Q: What are the two sequences?

A: The target, a DUF4325 domain-containing protein from Fusobacterium, or possibly one domain of it: MKIKVFEIIGGQFAVSAEKGKTLYDSIVKNISLGEIPIILDFEGIEMTISTFFNLAYGELFKDYTEEEVEKLVKFENAKEISLSQIKQVKINALKLYRRGVD

The starting nanobody: QVQLQESGGGVVGPGGSLRLACAFSGRLATIFRAAWFRQTPGEERDFVAAIIIQGGITSYGDFVEGRFTITRDNAKNTVNLQMNFLKPEDTADYYCAARNSPVGGGRYEYWGQGTQVTVSS

Q: Where does the nanobody sit?

A: Its CDR3 lies against the target's Asp63, Tyr64 and helical Val28 and Ser32. CDR1 reaches the target's Ile31, Tyr64 and Glu68, while CDR2 spans Gly34, Ile36 and the stretch from Thr65 to Leu72. Numbering is sequential along each chain. All structures and binding effects here come from computation, not measurement.

Q: With that nanobody as the template, what comes of glutamine 54 to glycine and valine 103 to phenylalanine?

A: A predicted loss, so the template stays. In it, Gln54 of CDR2 rests on the target's Gly34, and Val103 of CDR3 on the target's Val28. The variant has no reliable pose, leaving the cause open.

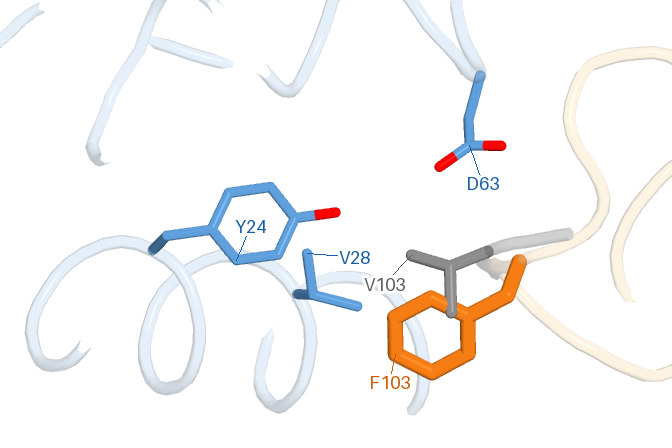
Valine 103 to phenylalanine near the target's Tyr24, Val28 and Asp63, with the old side chain gray, the new one orange and target residues blue. These views use one predicted model apiece and draw its polar contacts as dashes; only those that persist from model to model count as bonds in the text.

Q: What about arginine 33 to lysine with serine 59 to glycine?

A: This gives a predicted gain and becomes the template. In CDR1, Lys33 keeps arginine's hydrogen bond to the target's Asp63 backbone and its salt bridge to Glu68, and adds packing on Tyr64. In CDR2, Gly59 gives up serine's hydrogen bond to the target's Thr65 and most of its packing. Lysine's fit may outweigh that, though neither swap is tested alone.

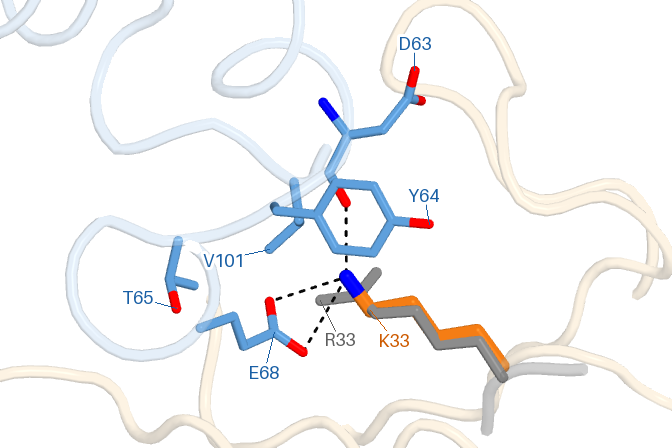
Arginine 33 to lysine beside the target's Asp63, Tyr64 and Glu68.

Q: Proline 102 to tyrosine and tyrosine 108 to histidine, both in CDR3?

A: The predicted loss is large, and no dependable pose emerges. The template's Pro102 nestles against the target's Val28 and Ser32, its backbone hydrogen-bonding to Tyr64, whereas Tyr108 only grazes the target's Asp102. Losing the rigid proline is the likelier cause.

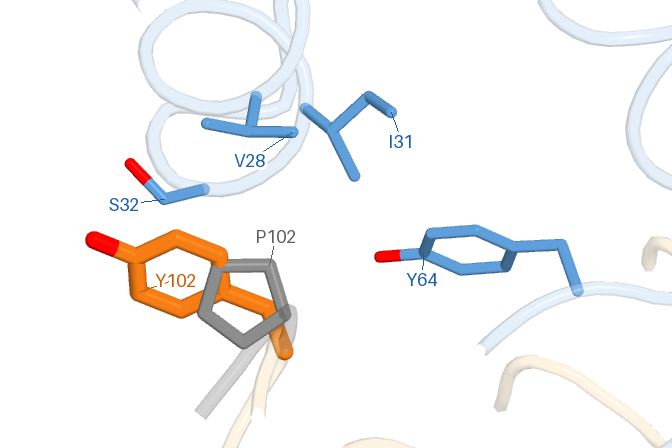
Proline 102 to tyrosine among the target's Val28, Ser32 and Tyr64.

Q: How do valine 103 to isoleucine and glycine 106 to serine fare?

A: They bring a large predicted loss, with the placement uncertain. The template's Val103 touches the target's Val28, and Gly106 makes backbone hydrogen bonds with the target's Asp63 and Asp102. Such a close approach may leave little room for a side chain at 106.

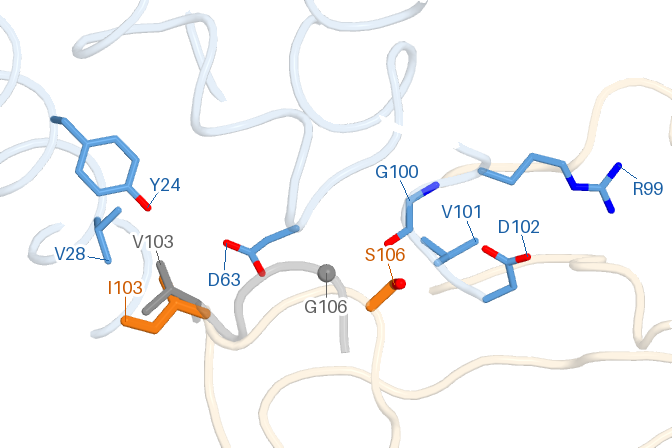
Glycine 106 to serine and valine 103 to isoleucine near the target's Val28, Asp63 and Asp102.

Q: And isoleucine 57 to tyrosine with arginine 107 to lysine?

A: That pair is a predicted loss. In CDR2, Tyr57 retains isoleucine's packing on the target's Ile36, Lys71 and Leu72 but loses Glu68. In CDR3, Lys107 settles against the target's Asp102, which arginine only brushed. The aromatic ring may fit this helix face less well.

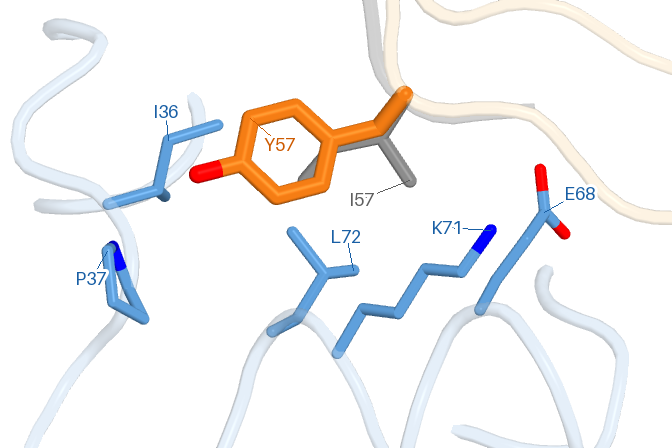
Isoleucine 57 to tyrosine beside the target's Ile36, Glu68, Lys71 and Leu72.

Q: What happens with phenylalanine 32 to histidine and glycine 59 to serine?

A: A predicted gain makes this the template. Phe32 of CDR1 packed on the target's Ile31 and Tyr64; histidine instead hydrogen-bonds to Tyr64, a plausible match for that partly polar side chain. Ser59, unlike glycine, packs on the target's Glu67 and Glu68 and hydrogen-bonds to the latter. Elsewhere, the binder's Val103 reaches the target's Tyr24, while Lys33 leaves Tyr64.

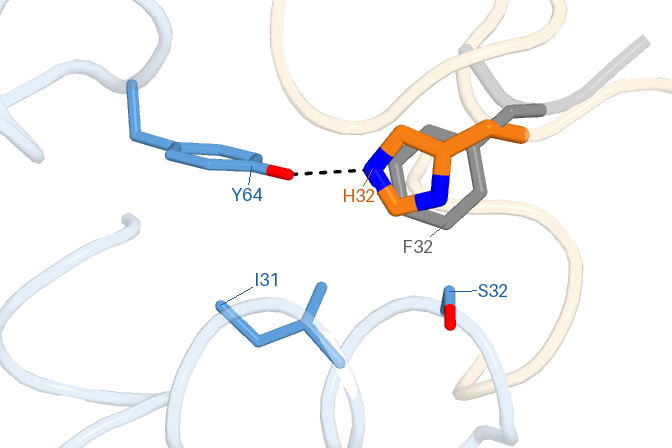
Phenylalanine 32 to histidine near the target's Ile31, Ser32 and Tyr64.

Q: Glutamine 54 to asparagine, together with glycine 106 to histidine?

A: The result is a large predicted loss. Asn54 stays on the target's Gly34 and adds a hydrogen bond to the Leu33 backbone. His106 finds the target's Phe61 backbone and Gly100, but forfeits glycine's backbone bonds to Lys62 and Asp63. Those main-chain links probably matter more than their replacements.

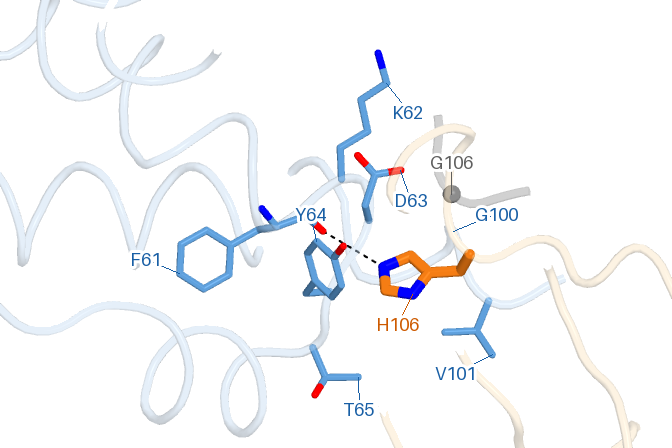
Glycine 106 to histidine near the target's Phe61, Lys62, Asp63 and Gly100.

Q: What do isoleucine 57 to valine and glycine 105 to asparagine do?

A: They yield a predicted gain, and both carry forward. Val57 packs on the target's Glu68 and Lys71, where isoleucine in this template touched Ile36, Lys71 and Leu72. In CDR3, Asn105 preserves glycine's backbone bond to the target's Asp63, though the binder's Arg99 loses its salt bridge there. The contacts don't clearly explain the improvement.

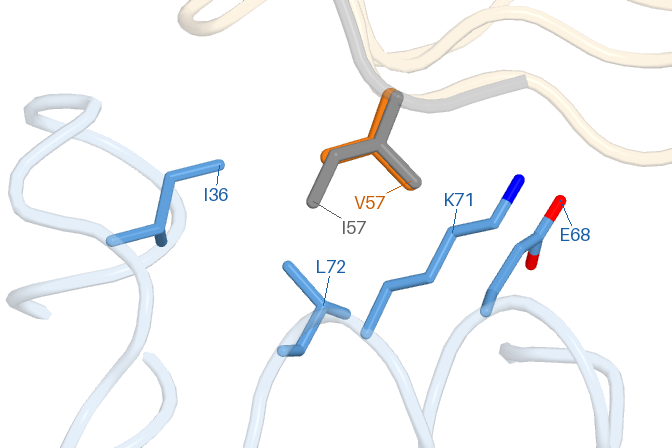
Isoleucine 57 to valine beside the target's Ile36, Glu68, Lys71 and Leu72.

Q: Suppose the swaps are glutamine 54 to tyrosine and proline 102 to glycine.

A: Then the predicted loss is large. Tyr54, like glutamine in this template, only skims the target around Gly34. Gly102 loses proline's packing on the target's Val28 and Ser32 and its bond to Tyr64. The binder's Arg99 and Asn105 also lose hydrogen bonds to the target's Asp63, although Arg99 regains its salt bridge. This suggests that proline shapes the whole loop.

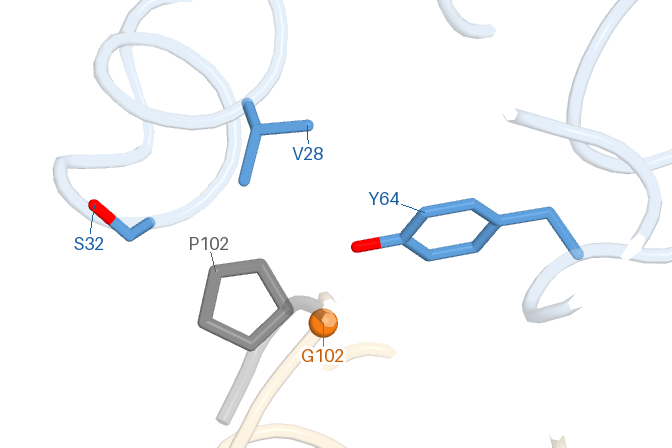
Proline 102 to glycine near the target's Val28, Ser32 and Tyr64.

Q: Within CDR2, what of isoleucine 52 to proline and glycine 55 to lysine?

A: A large loss is predicted, without a trustworthy pose. The template's Ile52 makes hydrophobic contact with the target's Tyr64 and Leu72, while Gly55 sits just off Gly34 and Ile36. Proline could distort the backbone, or lysine could crowd the loop.

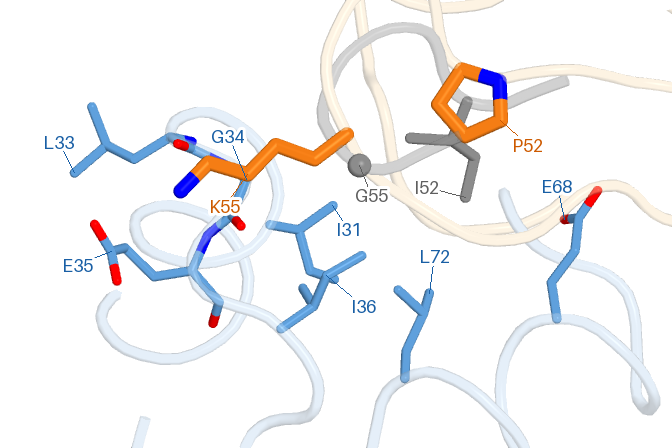
Isoleucine 52 to proline and glycine 55 to lysine, drawn on the template's pose near the target's Gly34, Ile36 and Leu72.

Q: Valine 57 to asparagine with arginine 99 to lysine?

A: These amount to a large predicted loss, and the model cannot place the variant with confidence. The template's Val57 lies on the target's Glu68 and Lys71, and its CDR3 Arg99 packs on Asp63 and hydrogen-bonds to that residue's backbone. Asparagine is more polar than valine and lysine offers fewer hydrogen-bond donors than arginine, so either could contribute.

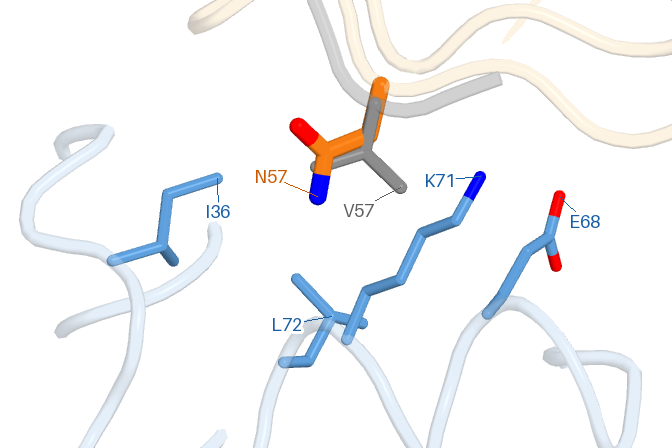
Valine 57 to asparagine beside the target's Glu68, Lys71 and Leu72.

Q: How about proline 102 to leucine and glycine 106 to glutamate?

A: The variant shows a large predicted loss. Leu102 makes only glancing contact with the target's Val28 and Tyr64, which proline engaged directly. Glu106 forms a salt bridge with the target's Arg98 but drops the backbone bond to Asp63. A new charge pair apparently cannot make up for an unseated CDR3.

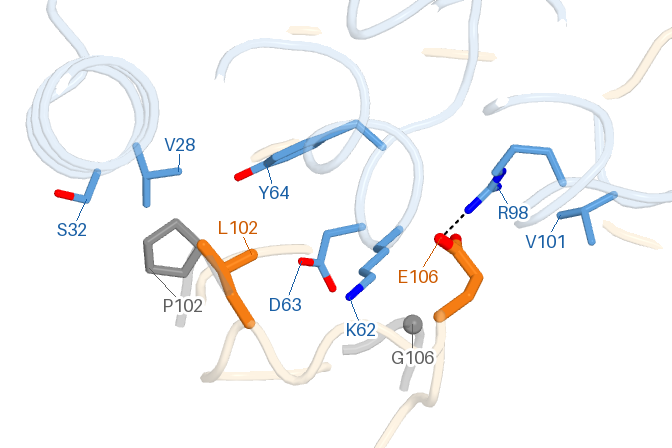
Glycine 106 to glutamate and proline 102 to leucine near the target's Val28, Asp63, Tyr64 and Arg98.

Q: And glutamine 54 to isoleucine with glycine 55 to serine?

A: Here there is a predicted gain, and the template takes both swaps. Ile54 packs on the target's Leu33 and Gly34, and Ser55 on Ile36, where the old residues hardly made contact. The binder's Ser59 also picks up packing and a hydrogen bond with the target's Thr65. A branched hydrophobe and a small neighbor seem to fill out this largely nonpolar edge.

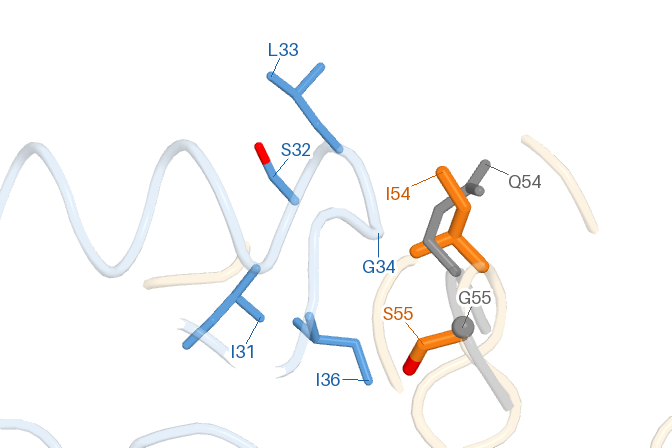
Glutamine 54 to isoleucine and glycine 55 to serine against the target's Leu33, Gly34 and Ile36.

Q: What follows from serine 59 to asparagine and glycine 106 to aspartate?

A: A large predicted loss follows. Asn59 keeps the hydrogen bond to the target's Thr65 but not the one to Glu68. Asp106 trades glycine's backbone bond to the target's Asp63 for packing there and a salt bridge to Arg98. It also lies near the target's Glu68, where like charges probably repel.

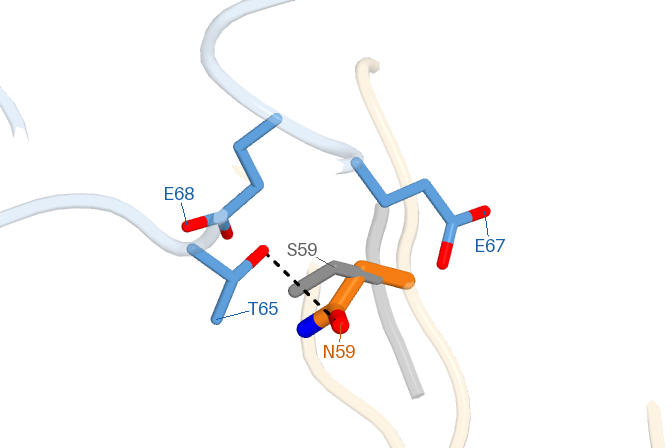
Serine 59 to asparagine beside the target's Thr65, Glu67 and Glu68.

Q: Threonine 58 to leucine, paired with serine 59 to arginine?

A: This comes out as a large predicted loss. Leu58 retains threonine's backbone bond to the target's Lys71. Arg59 packs on the target's Thr65 and Glu68 but loses serine's hydrogen bonds to both, and forms no salt bridge. The framework's Phe47 also leaves the target's Thr65. Position 59 may be too cramped for arginine, however inviting the nearby glutamates look.

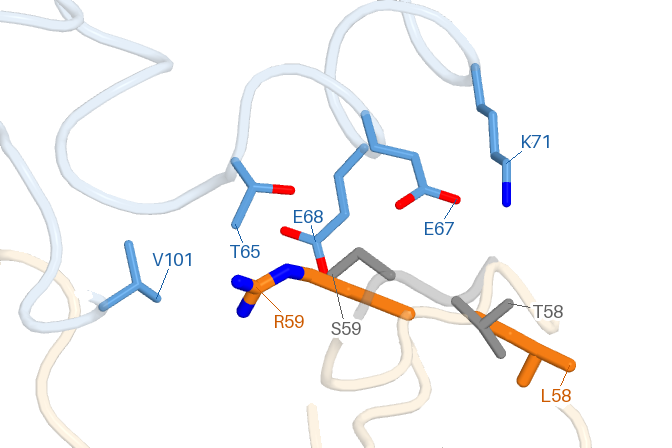
Serine 59 to arginine and threonine 58 to leucine near the target's Thr65, Glu67, Glu68 and Lys71.

Q: What about histidine 32 to phenylalanine and lysine 33 to arginine?

A: Restoring these starting residues causes a large predicted loss. Phe32 packs on the target's Ile31, Ser32 and Tyr64 but cannot make histidine's hydrogen bond. Arg33 keeps lysine's polar contacts and adds packing on the target's Tyr64, while the binder's Ser59 loses its bond to Glu68. Hydrogen bonding seems to count for more than extra packing here.

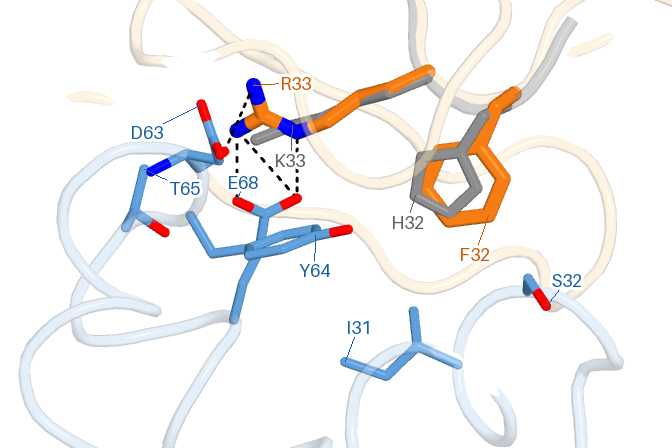
Lysine 33 to arginine and histidine 32 to phenylalanine near the target's Ile31, Asp63, Tyr64 and Glu68.

Q: And glycine 104 to lysine with asparagine 105 to arginine?

A: The prediction is a large loss. Both CDR3 positions keep their backbone bonds to the target's Asp63, but the binder's Pro102 slips off the target's Ser32, His32 off Ile31, and Phe47 off Gly100. Two long, positive side chains may shift the nanobody, though some contacts are gained and the cause is uncertain.

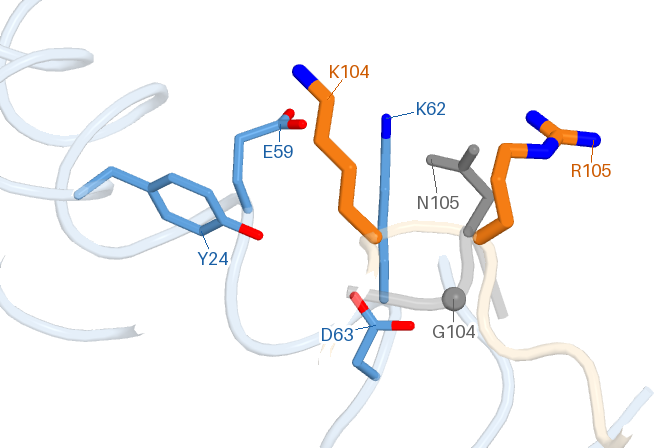
Asparagine 105 to arginine and glycine 104 to lysine near the target's Glu59, Lys62 and Asp63.

Q: Which design is best overall?

A: The template carrying His32, Lys33, Ile54, Ser55, Val57 and Asn105. It has a confidently modelled interface and a large predicted gain over the start: QVQLQESGGGVVGPGGSLRLACAFSGRLATIHKAAWFRQTPGEERDFVAAIIIISGVTSYGDFVEGRFTITRDNAKNTVNLQMNFLKPEDTADYYCAARNSPVGNGRYEYWGQGTQVTVSS

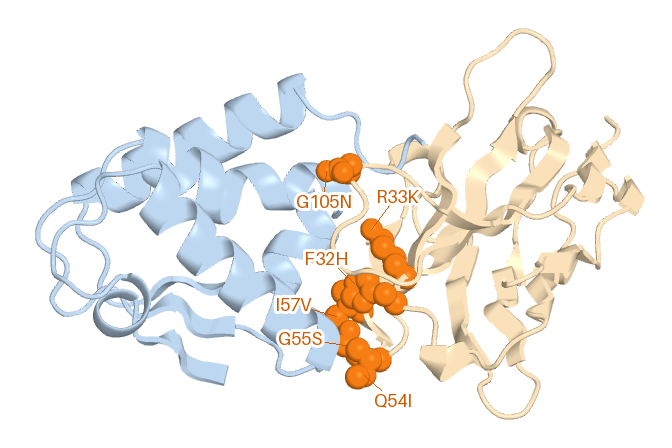
The final complex, with the target pale blue, the binder pale orange and side chains that differ from the start as orange spheres.

Q: What does this target want from a binder?

A: The predictions favor a CDR3 that holds the target's Asp63 through Arg99 and the backbone of positions 104 to 106, with Pro102 and Val103 against the target's Val28. In CDR1, they favor histidine at 32, bonding to the target's Tyr64, and lysine at 33, bridging to Glu68. In CDR2, they favor isoleucine at 52 and 54, a small residue at 55, valine at 57, and serine at 59 for the target's Thr65 and Glu68.

Since the swaps come in pairs, single positions are judged by inference. With that caveat, the predictions argue against replacing the binder's Pro102 or Gly106, putting tyrosine or asparagine at 57, enlarging Ser59, or adding long charged side chains at 104 and 105.